# A minibinder at the strand edge of a Digenea SCP domain

The starting design is a 70-residue minibinder that lays its fourth strand alongside a strand of its target, an SCP domain-containing protein from Digenea. All structures and outcomes described here come from a model's predictions, and none from experiment.

Target sequence: MDEEFNVECLTEHNRLRALHGCPPLVLDSSLAKQAQEHTEKMAQQNGMYHCLDESHGENLCIREVSQPKLLTGRQATLRWYSEIAKYDFSSEQNTMAGHFTQIIWKGTTRAGFGRTVGKNGCATYIAGYYAPMGNYTGRYRENVPPPLNGSKYMPNDEEMGW

Starting binder sequence: MRIRPGDEIIGVHVLPDGDIYELIVTLRTPSGRLDVYVYRIEILRDADGRVTAVTMRLAMSPKIPREPER

Folding the sequences together gives this model.
């Protein structure tokens, strides 16, 4: 597993979770190893897809560019979080902001992250694995509280690596 | 996006924001899980405003578990 990448992802996740009053995630090295292996498979197969294991949550991100450029863990985390713009905190169903809600999910306690770069530095594949899994219908209001200060943080394009 | 035997497309949404579009495709797997794929579409223009290219990139995907059966 890539320790620096995992610390970068986890630090940004926990900063964002604190904005919502959610406890910090703890790094799980088994989840991180599994996430890393999945990004390696996706890069080898030139495609993004969810693993078949249904025992953990999974956020995926890919960036393909014409010149070598790494997508950072902070950038990927902020891309996922940016779905807050379209999230209805009174909702019990969510198919449009599932990355954001998994990051914030109060019931999730552990995470691990993987990154693989392919295409001579031009394709970055990132996976975040989460346990217990979030995004269960009917449990969103309990697990996805609004920001404590009442203001949504909206990442800009530069912060997300667009 | 990887569509497997038994996957079903149950939703396709387009969310416009100027020259940026999000195309959101929702698959239901045979186990009942939802796999949601988000594409970023960009309209590229020259100085006269004429469209010169359209790019479409798969950008991200969250996992949405099956509802528990009781």
């Amino acid at each position: 597993m890539d320790e620096e990448f995992n610390v970068e992802c986890l630090t940004e996740h926990n900063r964002l979770r604190a904005l919502h009053g959610c406890p910090p995630l703890v790094l799980d090295s088994s989840l991180a190893k599994q996430a890393q292996e999945h990004t390696e498979k996706m890069a080898q197969q030139n495609g993004m897809y969810h693993c078949l294991d249904e025992s953990h949550g999974e956020n995926l991100c890919i960036r393909e560019v014409s010149q070598p450029k790494l997508l950072t863990g902070r950038q990927a985390t902020l891309r996922w979080y940016s779905e807050i713009a379209k999230y209805d905190f009174s909702s019990e169903q969510n198919t449009m902001a599932g990355h954001f809600t998994q990051i914030i999910w109060k019931g999730t306690t552990r995470a691990g992250f993987g990154r693989t770069v392919g295409k001579n530095g031009c394709a970055t594949y990132i996976a975040g694995y989460y346990a217990p899994m979030g995004n269960y219908t009917g449990r969103y209001r309990e697990n996805v509280p609004p920001p404590l200060n009442g203001s949504k943080y909206m990442p800009n394009d530069e912060e997300m690596g667009w | 996006m990887r569509i497997r035997p038994g996957d079903e497309i149950i939703g396709v949404h387009v969310l416009p924001d100027g020259d940026i579009y999000e195309l959101i495709v929702t698959l239901r797997t045979p186990s009942g899980r939802l796999d949601v794929y988000v594409y970023r579409i960009e309209i590229l223009r020259d100085a006269d405003g004429r469209v010169t290219a359209v790019t479409m990139r798969l950008a991200m995907s969250p996992k949405i578990p099956r509802e528990p059966e009781r």

Binder Ala59, Ser61 and Lys63 pair, backbone to backbone, with target Ile62, Leu60 and Glu58, respectively. The binder's first two strands cover target Met96, its third strand and N-terminal loop meet the target loop around Tyr49 and His50, and its tail runs past target Asn135 and Tyr136. Each mutant is made from, and compared with, the current lead, meaning the best design so far.

## The binder's sheet and its pairing strand

Aspartate in place of Glu22, on the binder's second strand, gives a large predicted loss. The glutamate forms a salt bridge with target Lys86, whereas the mutant cannot be placed on the target with confidence. Aspartate keeps the charge but is one methylene shorter, so it may fail to reach the lysine, though there is no reliable structure to confirm this.

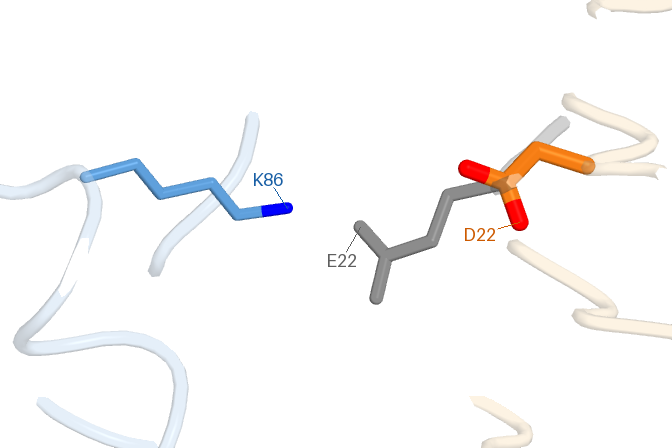
Aspartate in place of binder Glu22 near target Lys86, with the old side chain gray, the new one orange and target residues blue. Only one of the repeated predictions is pictured each time, with dashes for its possible hydrogen bonds; some don't hold up in repeat predictions, and the text doesn't count them.

With isoleucine in place of Ser61, on the fourth strand, the binder ranks worse. The serine hydrogen-bonds to target His50 and nestles against it and target Leu60. The model finds no dependable arrangement for the mutant. Isoleucine has no hydroxyl, and its branched side chain may be too bulky for this spot.

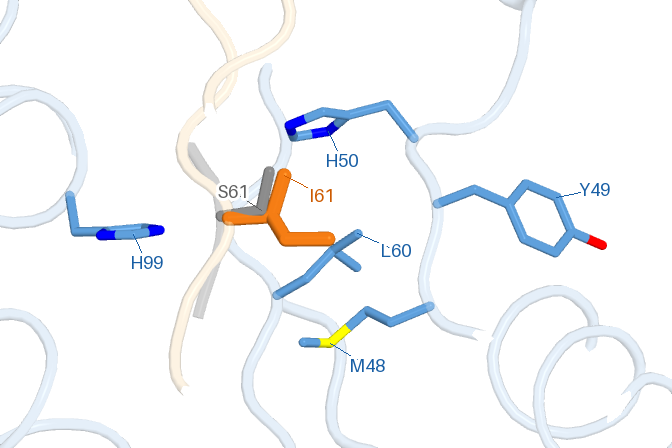
Isoleucine in place of binder Ser61, with target Met48, Tyr49, His50, Leu60 and His99.

Next door, arginine in place of binder Met60 leaves the ranking about the same. Methionine lies against target Arg79, Trp80, Glu83 and His99. Arginine keeps all but the Arg79 contact and adds a salt bridge to Glu83. The cost of partly burying a charge may cancel that benefit, and methionine stays.

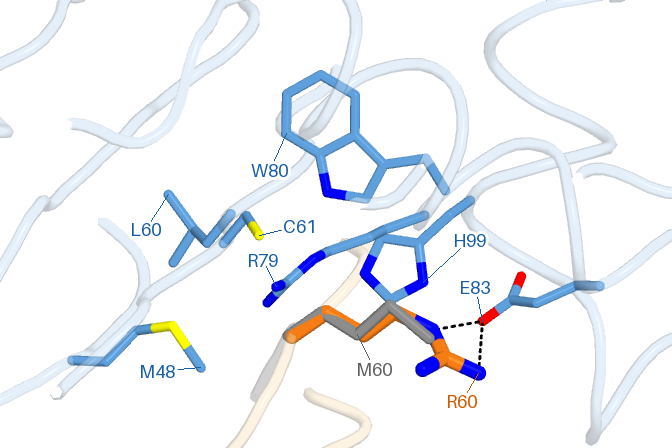
Arginine in place of binder Met60, with target residues including Arg79, Trp80, Glu83 and His99.

The predicted effect of threonine in place of Ile64, at the end of the binder's fourth strand, is negative. Isoleucine only grazes target Asn94, Asn135 and Tyr140. Threonine settles against Asn135, but binder Glu67 stops packing against target Thr137. A smaller, more polar side chain probably covers this patch less well.

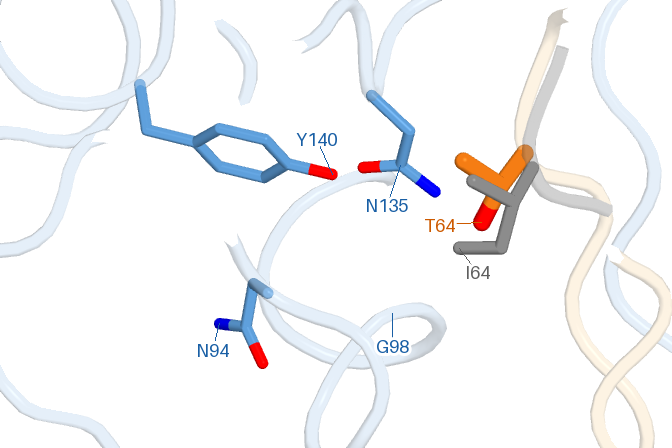
Threonine in place of binder Ile64, with target Asn94, Gly98, Asn135 and Tyr140.

Asparagine in place of Val38, on the third strand, makes the design less likely to bind, by the model. The valine just brushes target His99, and asparagine adds only glancing contacts with target Glu83, Lys86 and Met96. These explain little. Valine favors strands and asparagine much less so, which suggests a cost to the binder's own sheet.

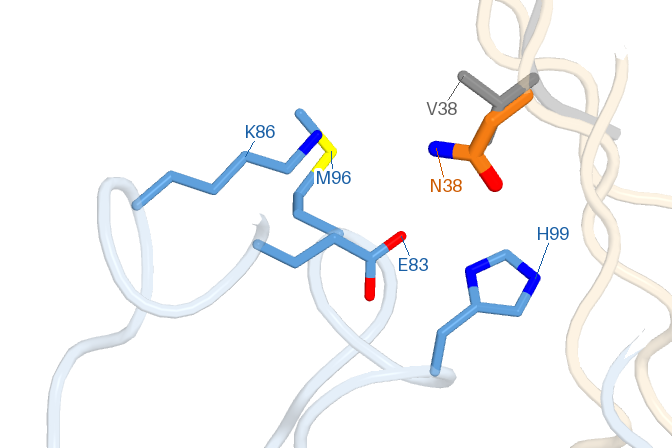
Asparagine in place of binder Val38, with target Glu83, Lys86, Met96 and His99.

The predicted effect of phenylalanine in place of binder Ile64 is positive, and this mutant replaces the starting design as the current lead. Where isoleucine hardly reaches the surface, the ring rests on target Asn94, Thr95, Gly98 and Asn135. A flat ring can lie over amides and the exposed backbone at a glycine, which may be why it suits this fairly polar patch. The gain comes although binder Arg4 loses its hydrogen bond to target His50, and binder Glu67 and Pro68 lose their packing.

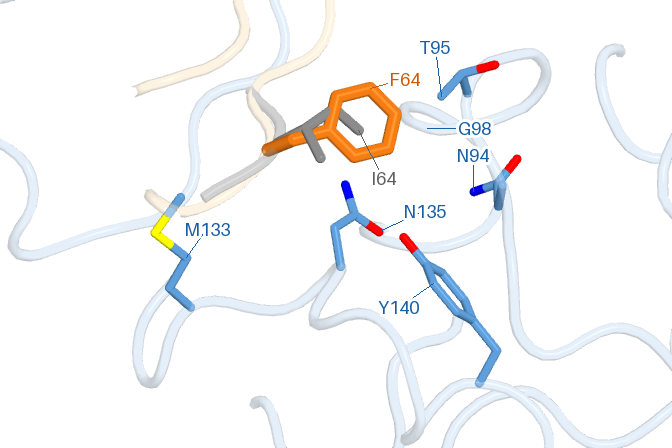
Phenylalanine in place of binder Ile64, with target residues including Asn94, Thr95, Gly98 and Asn135.

## Around target Met48 and His50

Isoleucine in place of Arg2, in the binder's N-terminal loop, ranks better and joins Phe64 in the current lead. Arginine hydrogen-bonds to target Gln45 and leans on target Tyr49. Isoleucine gives up that bond, packs against target Gly47 and Tyr49, and pairs its backbone with that of target Met48. Binder Arg4 also regains its bond to the backbone of target His50. The compact nonpolar side chain seems to let the two loops fit more closely.

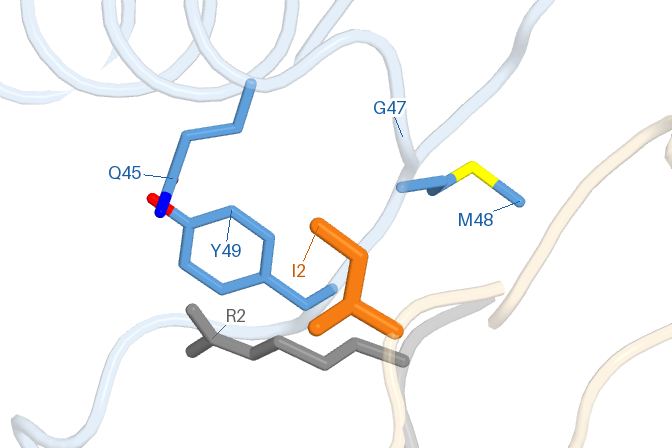
Isoleucine in place of binder Arg2, with target Gln45, Gly47, Met48 and Tyr49.

Threonine in place of binder Ser61 is a predicted loss. It keeps all of serine's contacts and also touches target Met48. However, binder Ile2 loses its backbone bond to that methionine, and binder Arg4 lets go of target His50 and Leu52. The extra methyl group appears to unsettle the neighboring loops, so a hydroxyl alone is not enough.

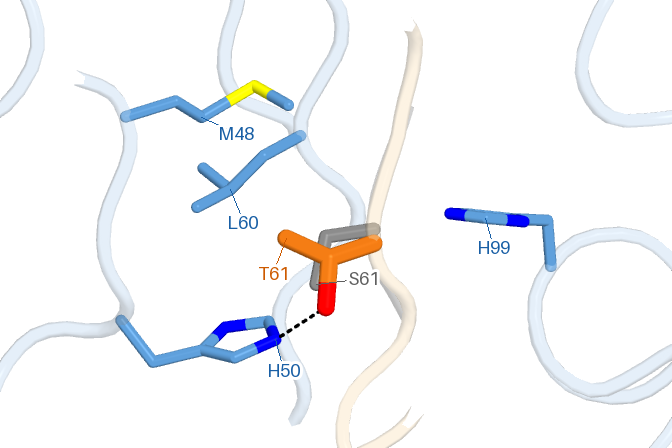
Threonine in place of binder Ser61, with target Met48, His50, Leu60 and His99.

## The binder's tail and the rim near target Glu54

With tryptophan in place of Pro65, just past the fourth strand, the binder ranks far worse. Proline sits against target Met133, Asn135 and Tyr136, while the mutant yields no trustworthy complex. Proline's small ring restrains the backbone, so tryptophan may both loosen the tail and be too large for the site.

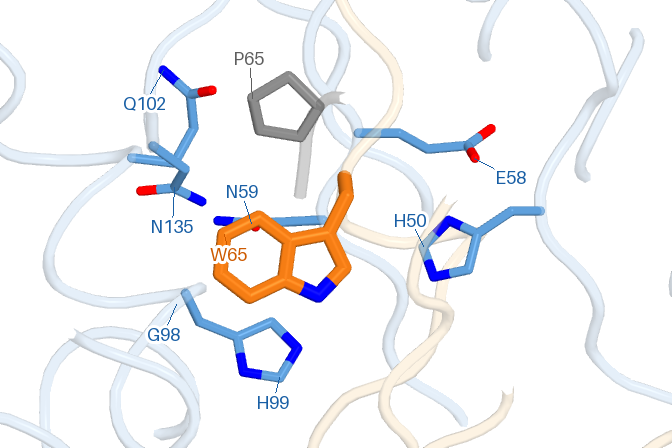
Tryptophan in place of binder Pro65, overlaid on the earlier design's pose, with target residues including His50, Asn59, His99 and Asn135.

Proline in place of Glu69, near the binder's C-terminus, has a neutral predicted effect and is not kept. Neither residue makes lasting contact with the target, so charge and stiffness probably matter little this far out.

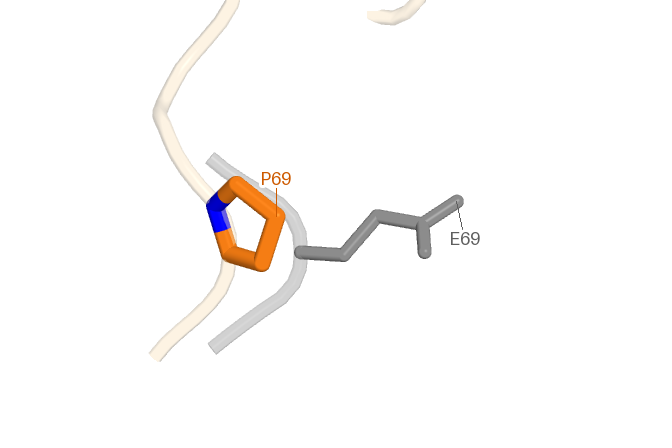
Proline in place of binder Glu69, with no target residue near enough to draw.

The ranking hardly moves with serine in place of Glu67, also in the binder's tail. In the current lead the glutamate only skims target Thr137, and serine finds no steady partner. There seems to be little to lose, and the current lead stands.

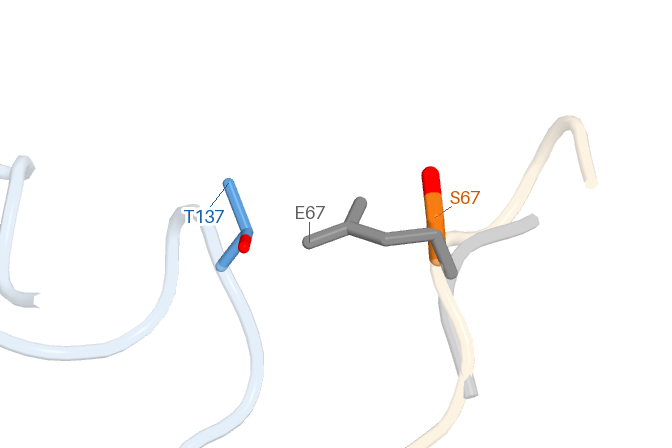
Serine in place of binder Glu67, with target Thr137.

Arginine in place of Ser31, in the loop before the binder's third strand, ranks about level and is not carried forward. Serine hydrogen-bonds to target Glu54, which arginine scarcely touches despite its opposite charge. Meanwhile binder Arg33 packs against that glutamate and binder Lys63 gains a salt bridge to target Glu58, perhaps making up the difference.

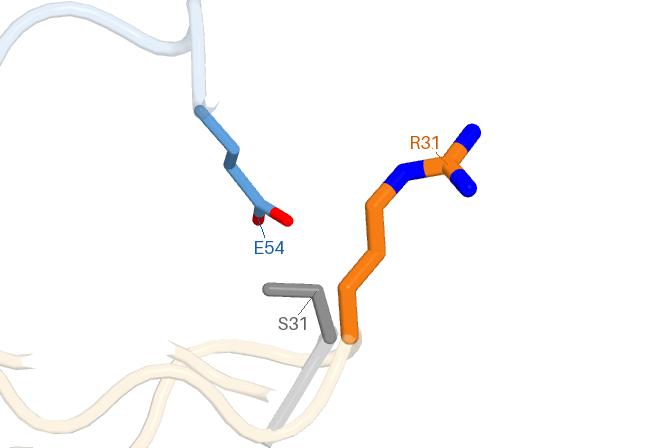
Arginine in place of binder Ser31, with target Glu54.

## Within the third and fourth strands

Threonine in place of binder Val38 ranks worse. Neither side chain holds a contact with the target, yet the fourth strand's contacts shift. Binder Leu58 leaves target Met48 and Ile62 for target Arg63, binder Met60 leaves target Trp80, and binder Arg57 pairs with the backbone of target Glu64. Threonine is shaped like valine and suits strands, so the polarity it shares with asparagine is the likelier problem, perhaps acting through the binder's fold.

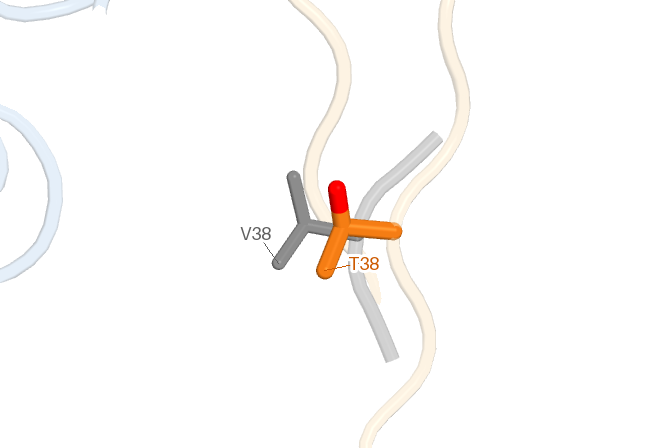
Threonine in place of binder Val38, with no target residue close enough to show.

Threonine in place of Pro62, on the fourth strand, makes the design more likely to bind, by the model, and enters the current lead beside Ile2 and Phe64. It retains proline's backbone bond to target His50 and its packing against target Gly98 and His99. It adds hydrogen bonds to the target's Asn59, His99 and Glu58 backbone. Unlike proline, threonine offers a backbone NH and a hydroxyl, which plausibly suit this polar site. That apparently outweighs binder Ser61's lost packing against target Leu60 and binder Lys63's lost backbone bond to target Glu58.

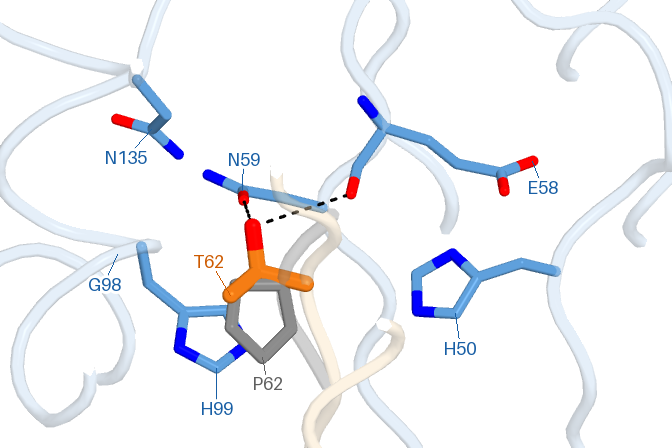
Threonine in place of binder Pro62, with target His50, Glu58, Asn59, Gly98, His99 and Asn135.

## From the tail back to the pairing strand

Arginine in place of binder Glu67 brings neither a predicted gain nor a loss. The glutamate now hydrogen-bonds to target Thr137, while arginine has no stable contact. That bond is probably worth little, since removing it and reversing the charge go unpunished. The current lead is unchanged.

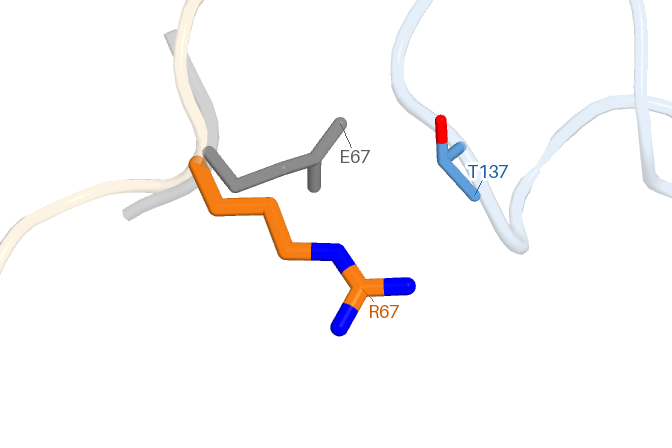
Arginine in place of binder Glu67, with target Thr137.

Tyrosine in place of Arg66, in the binder's tail, ranks much the same and is set aside. Arginine's faint contact with target Glu54 disappears, and tyrosine finds no replacement. Binder Glu67 gains packing against target Tyr136 and Thr137 to no evident benefit, again suggesting that the outer tail contributes little.

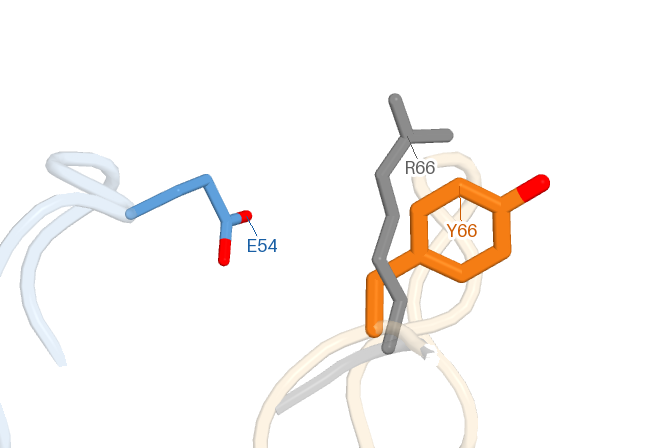
Tyrosine in place of binder Arg66, with target Glu54.

For tyrosine in place of binder Ser61, the predicted effect is negative. The position keeps its hydrogen bonds and adds packing against target Glu58 and Leu60, and binder Tyr37 gains a bond to target His50. But, as with threonine here, binder Ile2 and Arg4 lose their bonds to the backbone of target Met48 and His50. Extra bulk seems to win local contacts at the expense of the N-terminal loop.

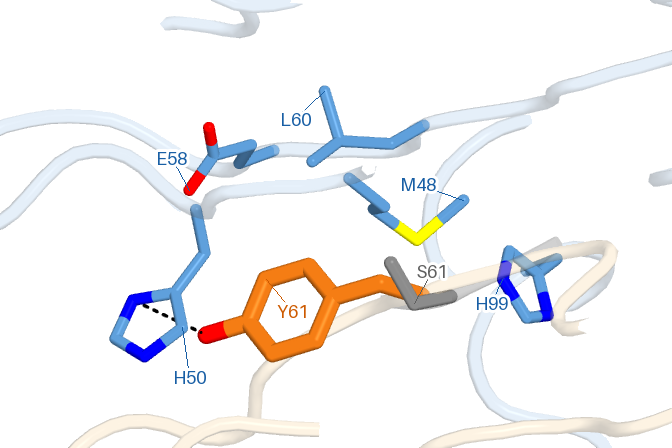
Tyrosine in place of binder Ser61, with target Met48, His50, Glu58, Leu60 and His99.

Glycine in place of Lys63, on the binder's fourth strand, leaves the ranking essentially unchanged, and lysine stays. The lysine lies along target His50, Gly57, Glu58 and Met133 and hydrogen-bonds to the backbone of target Asp53 and His56. Glycine keeps only the backbone bond to target Asn135. New contacts from binder Arg33 to target Glu54 and binder Tyr37 to target His50 may compensate, but they do not fully explain such tolerance.

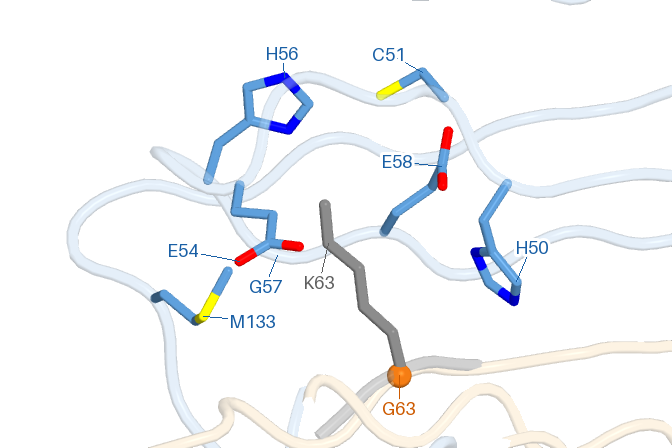
Glycine in place of binder Lys63, with target residues including His50, His56, Gly57, Glu58 and Met133.

## The interface as a whole

The best design overall carries isoleucine in place of Arg2, threonine in place of Pro62 and phenylalanine in place of Ile64. It ranks far better than the start, and the model is confident in its interface.

Final binder sequence: MIIRPGDEIIGVHVLPDGDIYELIVTLRTPSGRLDVYVYRIEILRDADGRVTAVTMRLAMSTKFPREPER

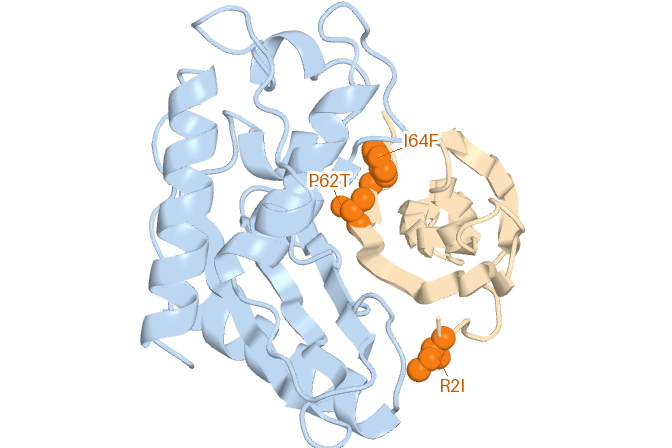
The final complex, with the target pale blue, the binder pale orange and side chains that differ from the start as orange spheres.

The predictions favor a binder strand paired with target Leu60 and Ile62, with side chains fitted to either side. On the binder, that means a small serine at 61, a hydrogen-bonding threonine at 62, an aromatic ring at 64 over target Gly98, and proline rather than tryptophan at 65. Away from that strand, they favor nonpolar isoleucine at 2 against target Tyr49, glutamate at 22 within reach of target Lys86, and valine at 38, probably to support the sheet.

Binder position 60 accepts either methionine or arginine, both long side chains, and positions 31, 63, 66, 67 and 69 tolerate the substitutions tried. The predictions argue against shortening the acid at 22, adding polarity at 38, putting a small polar residue at 64, or adding bulk at 61 or 65.